The binder, a nanobody, covers a largely helical surface of the bacterial ribonuclease VapC, where nonpolar side chains lie among charged ones and a few loops form the rim. All structures and binding calls below come from prediction, and none has been measured.

Target sequence: MILLDTNVLSALMRREADPVVVAWLDAQPPESIWTTAITVFEIRFGLEILAKGRKRKALEEAFASALAEDFDGRILAFDQAAADAAATIAARQREAGRTVEIRDVQIAGIAVARKATVTTRNTRHFAGTGITLIDPWAG

Starting binder: EVKLVESGGGLVQPGGSLRLSCAASGSISRLLVIGWYRQTPGKQRDLVADIVLETYEEYGDSVKGRFTISRDNTKNTVYLQMNSLKPEDTAVYYCYGLDLFGNEYWGQGTQVTVSS

A model of the two together, with the target as the first chain:
């Protein structure tokens, strides 16, 4: 089970998808590719704060298409098990003097609860969480 | 918090080229929008180029075909390649960011002067 975060998912939204990300995804079992409700929230919020117009509508359509074509409804919720794991991660990050970014901690909590790998370009945002990270561009 | 610092401005002759850089203290992949605006004295800031959600590039009409925006996430830097420069491109160029929490960030600006 591999979770794609915002920057990996957004690379699939390009008219010509990023060839590095596409090649990496093609090497993975299709059913292993998931995203999270946290990532869905991030992208939907970003689209909602963009000015209405053709740019926003094009991106909305690209996002809906990526979800349908690449994930087929494989979107993990932030459930109680994820919340328990996220709380532990958040407390440890605070104790270590790190700035706690709530969305990253929630994604990490989902990953711990589901024993999933997180795919991100921002591996340092998850440093010290103990989750398995992959950067598709670091190949 | 993201801090944006521009560099690469200067004096160039018409028809010349310049490359602006914007170094970010935070990850630029966390930005909904990253790009460039420019301002001449007494006028509002105008969009030059931006990248939205790492996927959608947008250019102002007067710079299409001459300017190219790009990013290097490993260096946390966005670039503006400016070719075929004209006197009307003379302005202060600002790096701009909008994050996924709705916060806006502006650099301090770098002067570009196109003069014969």
């Amino acid at each position: 089970m591999i979770l794609l975060d915002t920057n990996v998912l957004s690379a699939l939204m390009r008219r010509e998808a990023d060839p590095v990300v596409v090649a990496w995804l093609d090497a993975q079992p299709p059913e292993s590719i998931w995203t999270t409700a946290i990532t869905v929230f991030e992208i939907r919020f970003g689209l909602e704060i963009l000015a209405k117009g053709r740019k926003r509508k094009a991106l909305e359509e690209a996002f809906a298409s990526a979800l349908a074509e690449d994930f087929d409804g494989r979107i993990l919720a932030f459930d109680q098990a994820a919340a328990d794991a996220a709380a532990t991660i958040a407390a440890r990050q605070r104790e270590a003097g790190r700035t706690v970014e709530i969305r990253d901690v929630q994604i990490a909590g989902i990953a711990v609860a589901r024993k999933a790998t997180v795919t991100t370009r921002n591996t340092r945002h998850f440093a010290g969480t103990g989750i398995t990270l992959i950067d598709p561009w670091a190949g | 918090e993201v801090k944006l610092v521009e560099s690469g401005g200067g004096l160039v002759q018409p028809g010349g080229s310049l490359r602006l850089s914007c170094a970010a203290s935070g990850s630029i992949s966390r930005l909904l929008v990253i790009g460039w605006y420019r301002q001449t004295p007494g006028k509002q800031r105008d969009l030059v180029a931006d990248i939205v959600l790492e996927t959608y590039e947008e250019y102002g009409d007067s710079v299409k075909g001459r300017f190219t925006i790009s990013r290097d996430n490993t260096k946390n830097t966005v670039y503006l390649q400016m070719n075929s420069l004209k006197p009307e491109d003379t302005a202060v160029y600002y790096c701009y960011g909008l994050d996924l929490f709705g916060n806006e960030y502006w650099g301090q600006g770098t002067q570009v002067t196109v003069s014969s």

Numbering is sequential along each chain, without an antibody scheme. Mutations are always in the binder, and each mutant is built from and compared with the incumbent, the best design up to that point.

L32S replaces a CDR1 leucine that rests against target G46, I49 and L50. The predicted call is a large reduction in binding. The mutant has no reliable pose, probably because a small polar serine cannot cover this nonpolar patch.

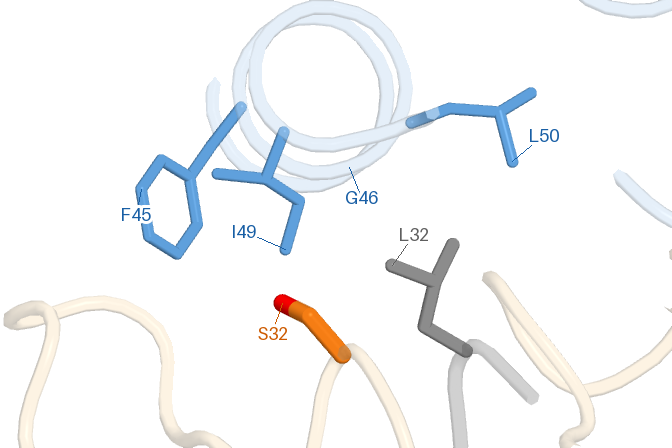
L32S with target F45, G46, I49 and L50; in close-ups the old side chain is gray, the new one orange and target residues blue. In every panel, a dashed line is a polar contact in that particular model; some don't hold up in repeat predictions, and the text doesn't count them.

T55E changes a CDR2 threonine lying against target M13 and R14. The variant is predicted to gain affinity and becomes the incumbent. The glutamate contacts target S10 and forms a salt bridge with R14, a charge pairing that plausibly explains the gain. The pose also shifts: binder L32 reaches target F45 and binder V33 reaches target I49, while binder V52 leaves target K55 and L59.

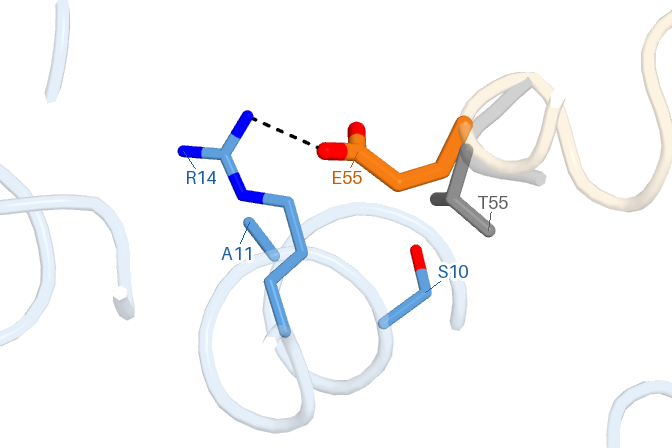
T55E with target S10, A11 and R14, the old binder laid onto the new pose.

L100S alters a CDR3 leucine touching target E42 and R103. It is expected to raise affinity greatly and is carried forward. The serine hydrogen-bonds to target E42, and binder E55 now also reaches target A11. A hydroxyl likely suits the carboxylate better than a hydrocarbon does.

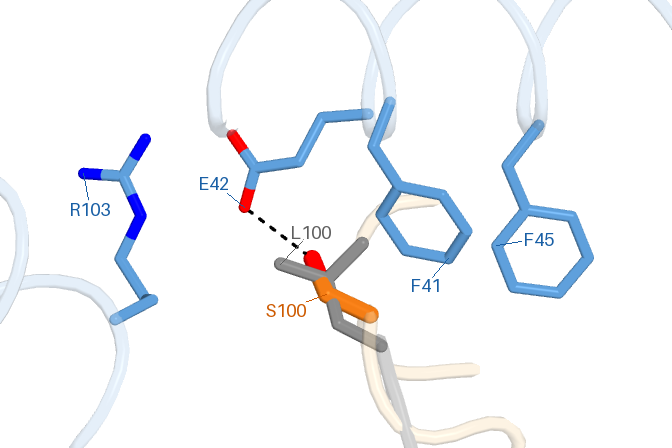
L100S with target F41, E42, F45 and R103.

E54Q+Y56F+E58F changes CDR2, where E54 grazes target N7 and N122, Y56 contacts target S10, R14, L50 and L59, and E58 contacts target L50. Y56 and E58 also hydrogen-bond to the target backbone, at S10 and A51 respectively. Relative to the incumbent, the modelled mutant strongly disfavors complex formation. Q54 has no stable contact, and both phenylalanines touch the target without those hydrogen bonds. The lost bonds may matter, but no mutation is isolated.

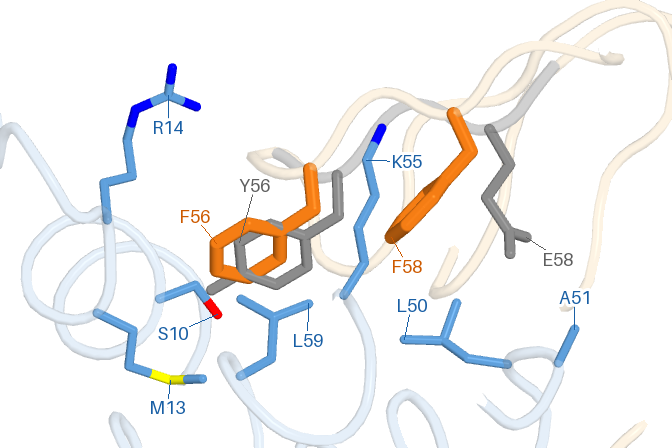
Y56F and E58F with target S10, M13, R14, L50, A51, K55 and L59.

E54T changes only the glutamate that skims target N7 and N122. It leaves predicted binding about as is, and the incumbent stands. The threonine just brushes N7, suggesting a peripheral position whose charge contributes little.

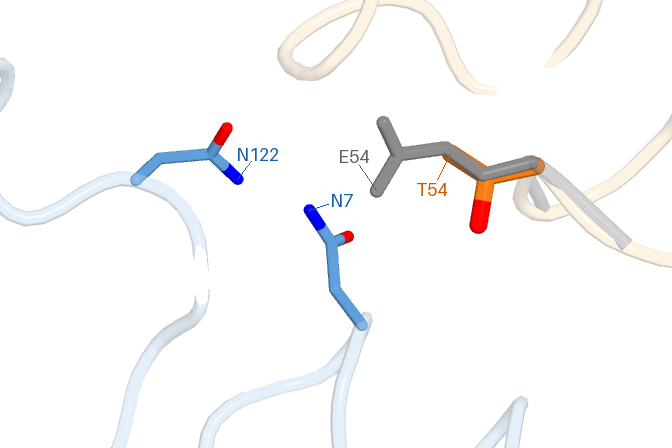
E54T with target N7 and N122.

S29W+Y56V+E57Q alters the Y56 ring, a CDR1 serine hydrogen-bonded to target N122 and H125, and a glutamate whose backbone bonds to target K55. The prediction is sharply reduced binding. Q57 keeps its bond, but W29 only grazes target E101, and V56 loses target S10 and R14. The changes at 29 and 56 are the likelier causes.

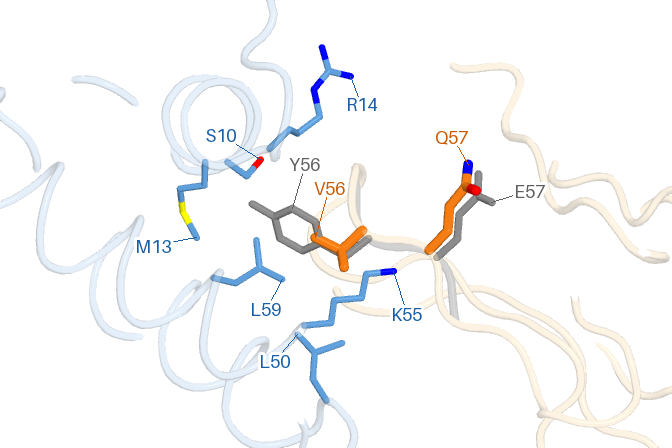
Y56V and E57Q with target S10, M13, R14, L50, K55 and L59.

G102P replaces a CDR3 glycine in light contact with target F45. The variant is predicted to lose much of its affinity. Proline sits more fully against F45, so the contacts do not explain the loss; the loop may need the backbone freedom of glycine.

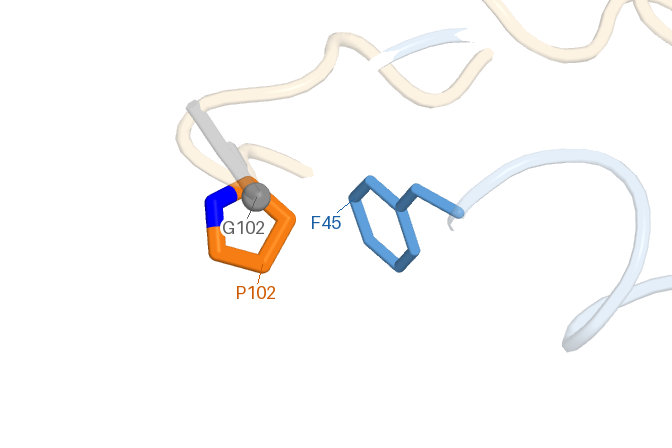
G102P with target F45.

R30K+L53H+S100Y changes S100, the partner of target E42, along with a leucine against target I43 and G46 and an arginine that contacts target E101 and H125 and forms a salt bridge with D104. The combination is expected to lower affinity severely. No dependable pose emerges. Lysine keeps the charge but offers fewer hydrogen bonds, histidine adds polarity and tyrosine adds bulk, and any of these could be responsible.

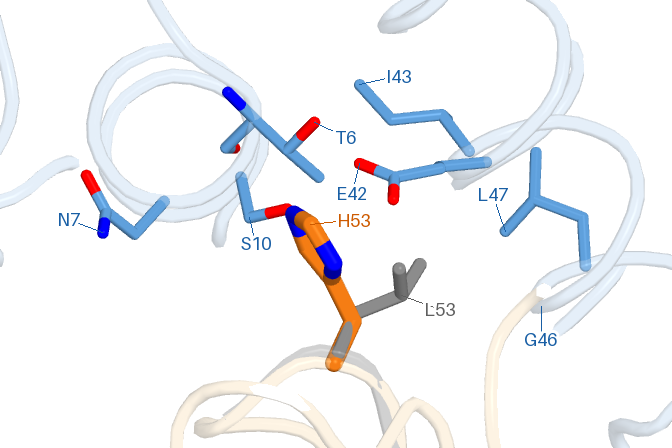
L53H with target T6, N7, S10, E42, I43, G46 and L47, the variant laid onto the earlier design's pose.

R30N+L98D+G102E replaces the same arginine, a CDR3 leucine against target I49, and the glycine near target F45. In the model it seems to disfavor the complex heavily, and its placement is uncertain. Removing the partner of target D104 and bringing acids to a nonpolar patch are both plausible causes.

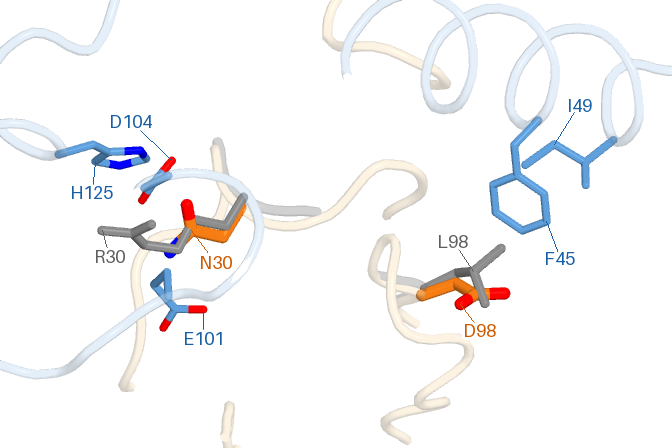
R30N and L98D with target F45, I49, E101, D104 and H125.

E55A removes the glutamate that contacts target S10 and A11 and pairs with R14. It weakens predicted binding. Alanine only skims S10 and R14, which supports the inference that the salt bridge contributed to the gain from T55E.

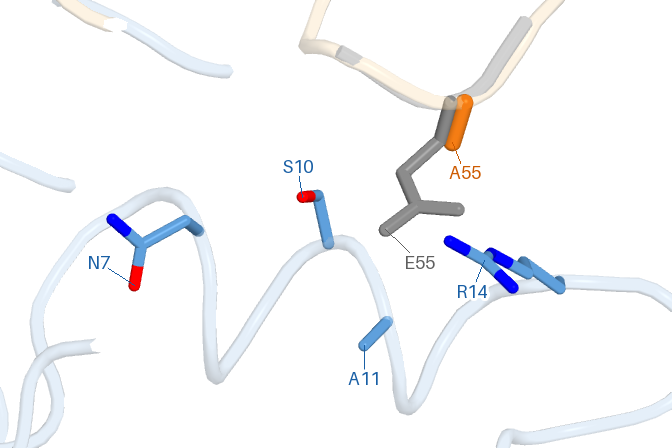
E55A with target N7, S10, A11 and R14.

L98W enlarges the leucine against target I49. The predicted call is a steep drop in binding. Tryptophan meets target F45 in place of I49, perhaps because the indole is too large for the leucine's site.

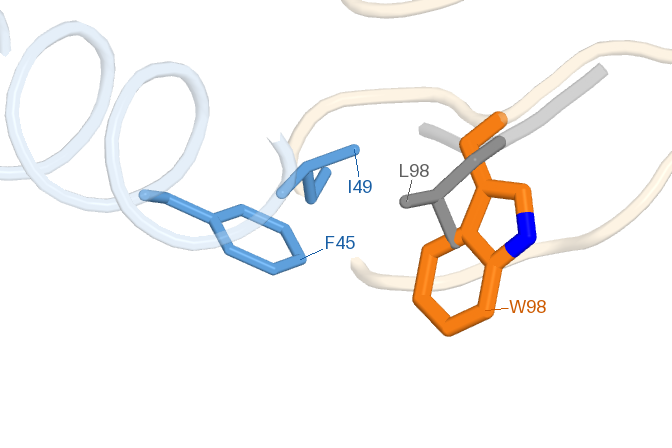
L98W with target F45 and I49.

E57L changes the residue whose backbone hydrogen-bonds to target K55. The variant is predicted to keep roughly the affinity of the incumbent and is not adopted. The bond persists, as is reasonable for a contact that does not use the side chain.

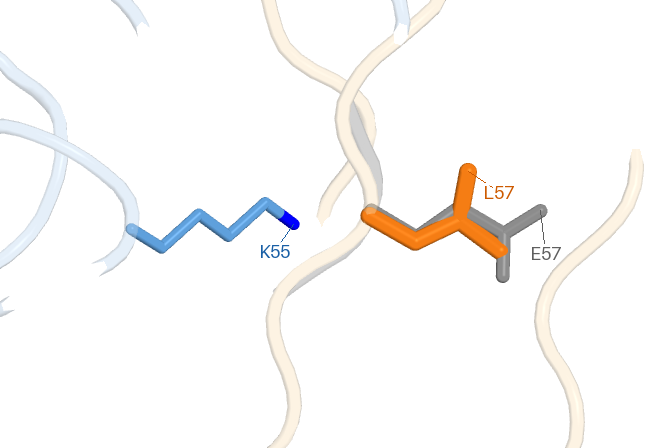
E57L with target K55.

S29K+V52I+D99S alters the serine bonded to target N122 and H125, a valine against target G46 and L50, and an aspartate grazing target F45. It is expected to lower affinity. K29 touches the same residues without hydrogen bonds, and S99 stays marginal. I52 adds target I49, while binder L98 loses I49 and binder Y56 loses target L50. Lost bonds or crowding could each account for the result.

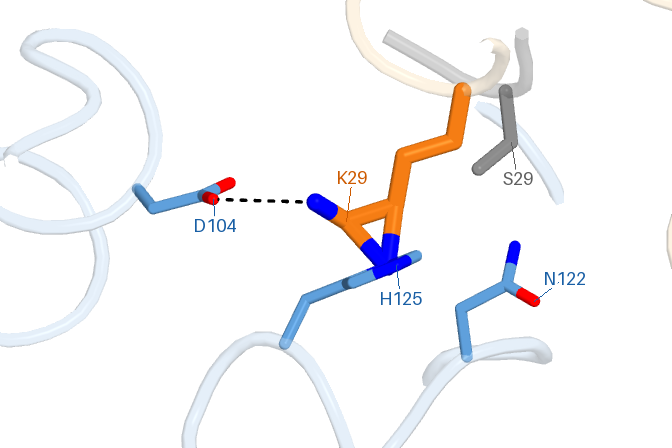
S29K with target D104, N122 and H125.

L32I+Y56F+F101A changes a leucine now against target E42, F45 and G46, the tyrosine bonded to the backbone of target S10, and a CDR3 phenylalanine touching target I102. Relative to the incumbent, it is predicted to favor complex formation, and all three mutations are kept. I32 retains only target E42, and A101 has no lasting contact. F56 gives up the hydrogen bond and target L50 but gains M13. Better nonpolar packing there may help, although credit cannot be assigned. Y56F alone is thus unlikely to explain the loss with E54Q+Y56F+E58F.

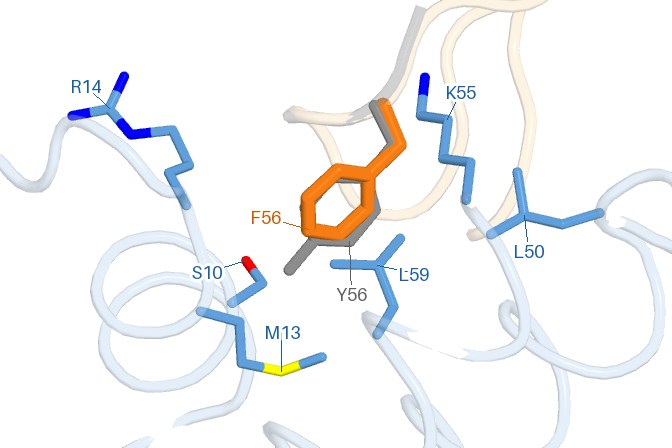
Y56F with target S10, M13, R14, L50, K55 and L59.

E54L+E58F+D99Y replaces two acids with only faint contacts, E54 and D99, and the glutamate that touches target L50 and bonds to the backbone of A51. It greatly weakens predicted binding. L54 and Y99 remain marginal, while F58 meets target L50 and K55 without the bond. Both mutants containing E58F fare poorly, which implicates it without isolating it.

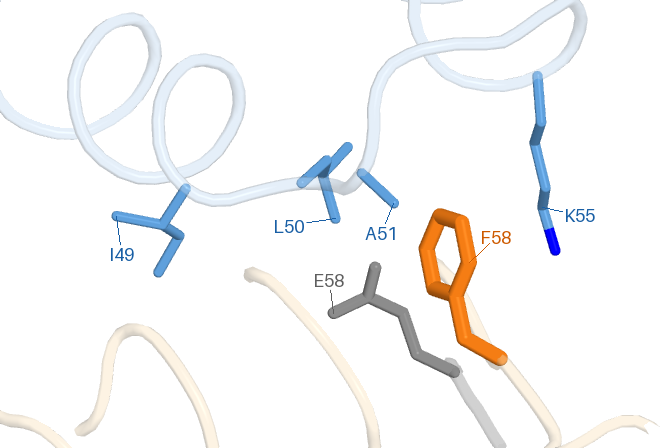
E58F with target I49, L50, A51 and K55.

L53G+E58I+G102N changes E58 and G102 again, along with the leucine that contacts target I43 and G46 and bonds through its backbone to S10. The prediction is far weaker binding, with no trustworthy pose. A gap left by the leucine, the missing bond to target A51 or a less flexible CDR3 could be the cause.

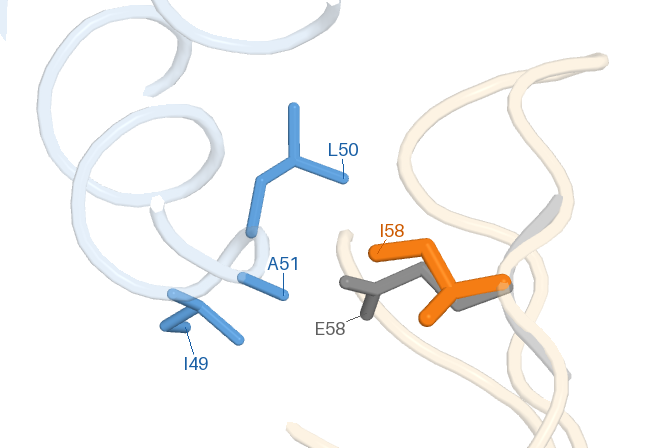
E58I with target I49, L50 and A51, the variant laid onto the earlier design's pose.

L98F replaces the leucine that now touches both target F45 and I49. The variant is predicted to lose affinity by a wide margin. Phenylalanine keeps both contacts, binder I32 moves from target E42 to F45, and binder R30 gains a salt bridge with target E101. These contacts offer no clear explanation, but together with L98W the result suggests that aromatic rings fit poorly here.

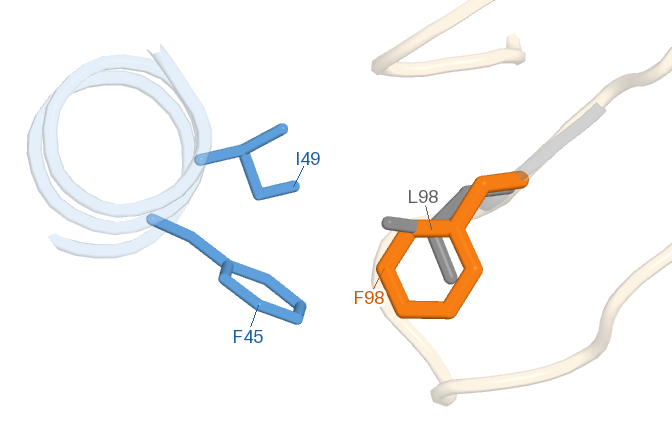
L98F with target F45 and I49.

V33A shortens a CDR1 valine against target I49. It is expected to leave affinity essentially intact, and the incumbent is retained. Alanine only brushes I49, while binder I32 gains target F45, so the valine's contact appears minor or easily compensated.

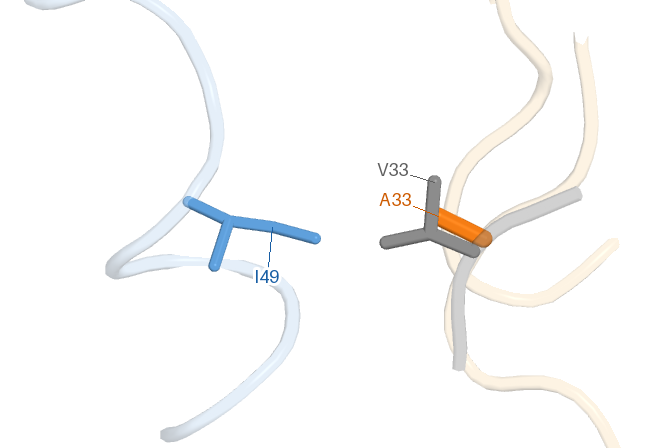
V33A with target I49.

The best design overall carries L32I+T55E+Y56F+L100S+F101A. Its modelled interface is confident, and its predicted binding is far better than that of the starting binder.

Final binder: EVKLVESGGGLVQPGGSLRLSCAASGSISRLIVIGWYRQTPGKQRDLVADIVLEEFEEYGDSVKGRFTISRDNTKNTVYLQMNSLKPEDTAVYYCYGLDSAGNEYWGQGTQVTVSS

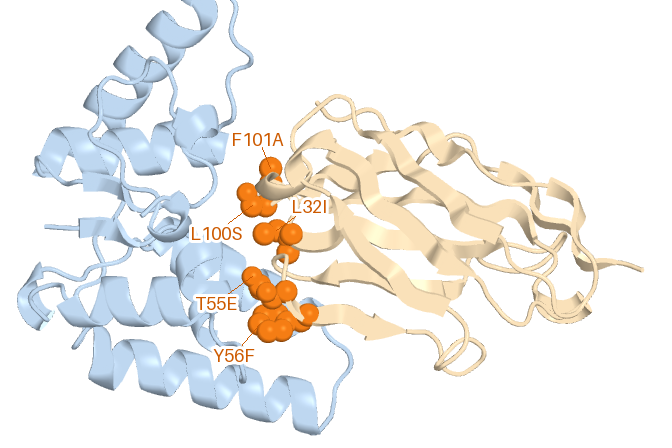
The final complex, with the target pale blue, the binder pale orange and side chains that differ from the start as orange spheres.

The predictions favor a binder that matches the target's charged residues and covers its nonpolar helix face with moderately sized side chains. The clearest preferences are an acid at binder position 55 for target R14, a small hydroxyl at 100 for target E42, and leucine at 98 against target F45 and I49. Position 32 accepts leucine or isoleucine, and position 102 prefers glycine to proline.

Combined mutants give weaker support for keeping an aromatic ring at binder position 56 near target R14 and L59, R30 for target D104, S29 for target N122 and H125, L53 against target I43 and G46, and E58 for the backbone of target A51. Binder positions 33, 54 and 57 tolerate the single substitutions tried. The predictions argue against serine at 32, aromatics at 98, proline at 102 and loss of the acid at 55.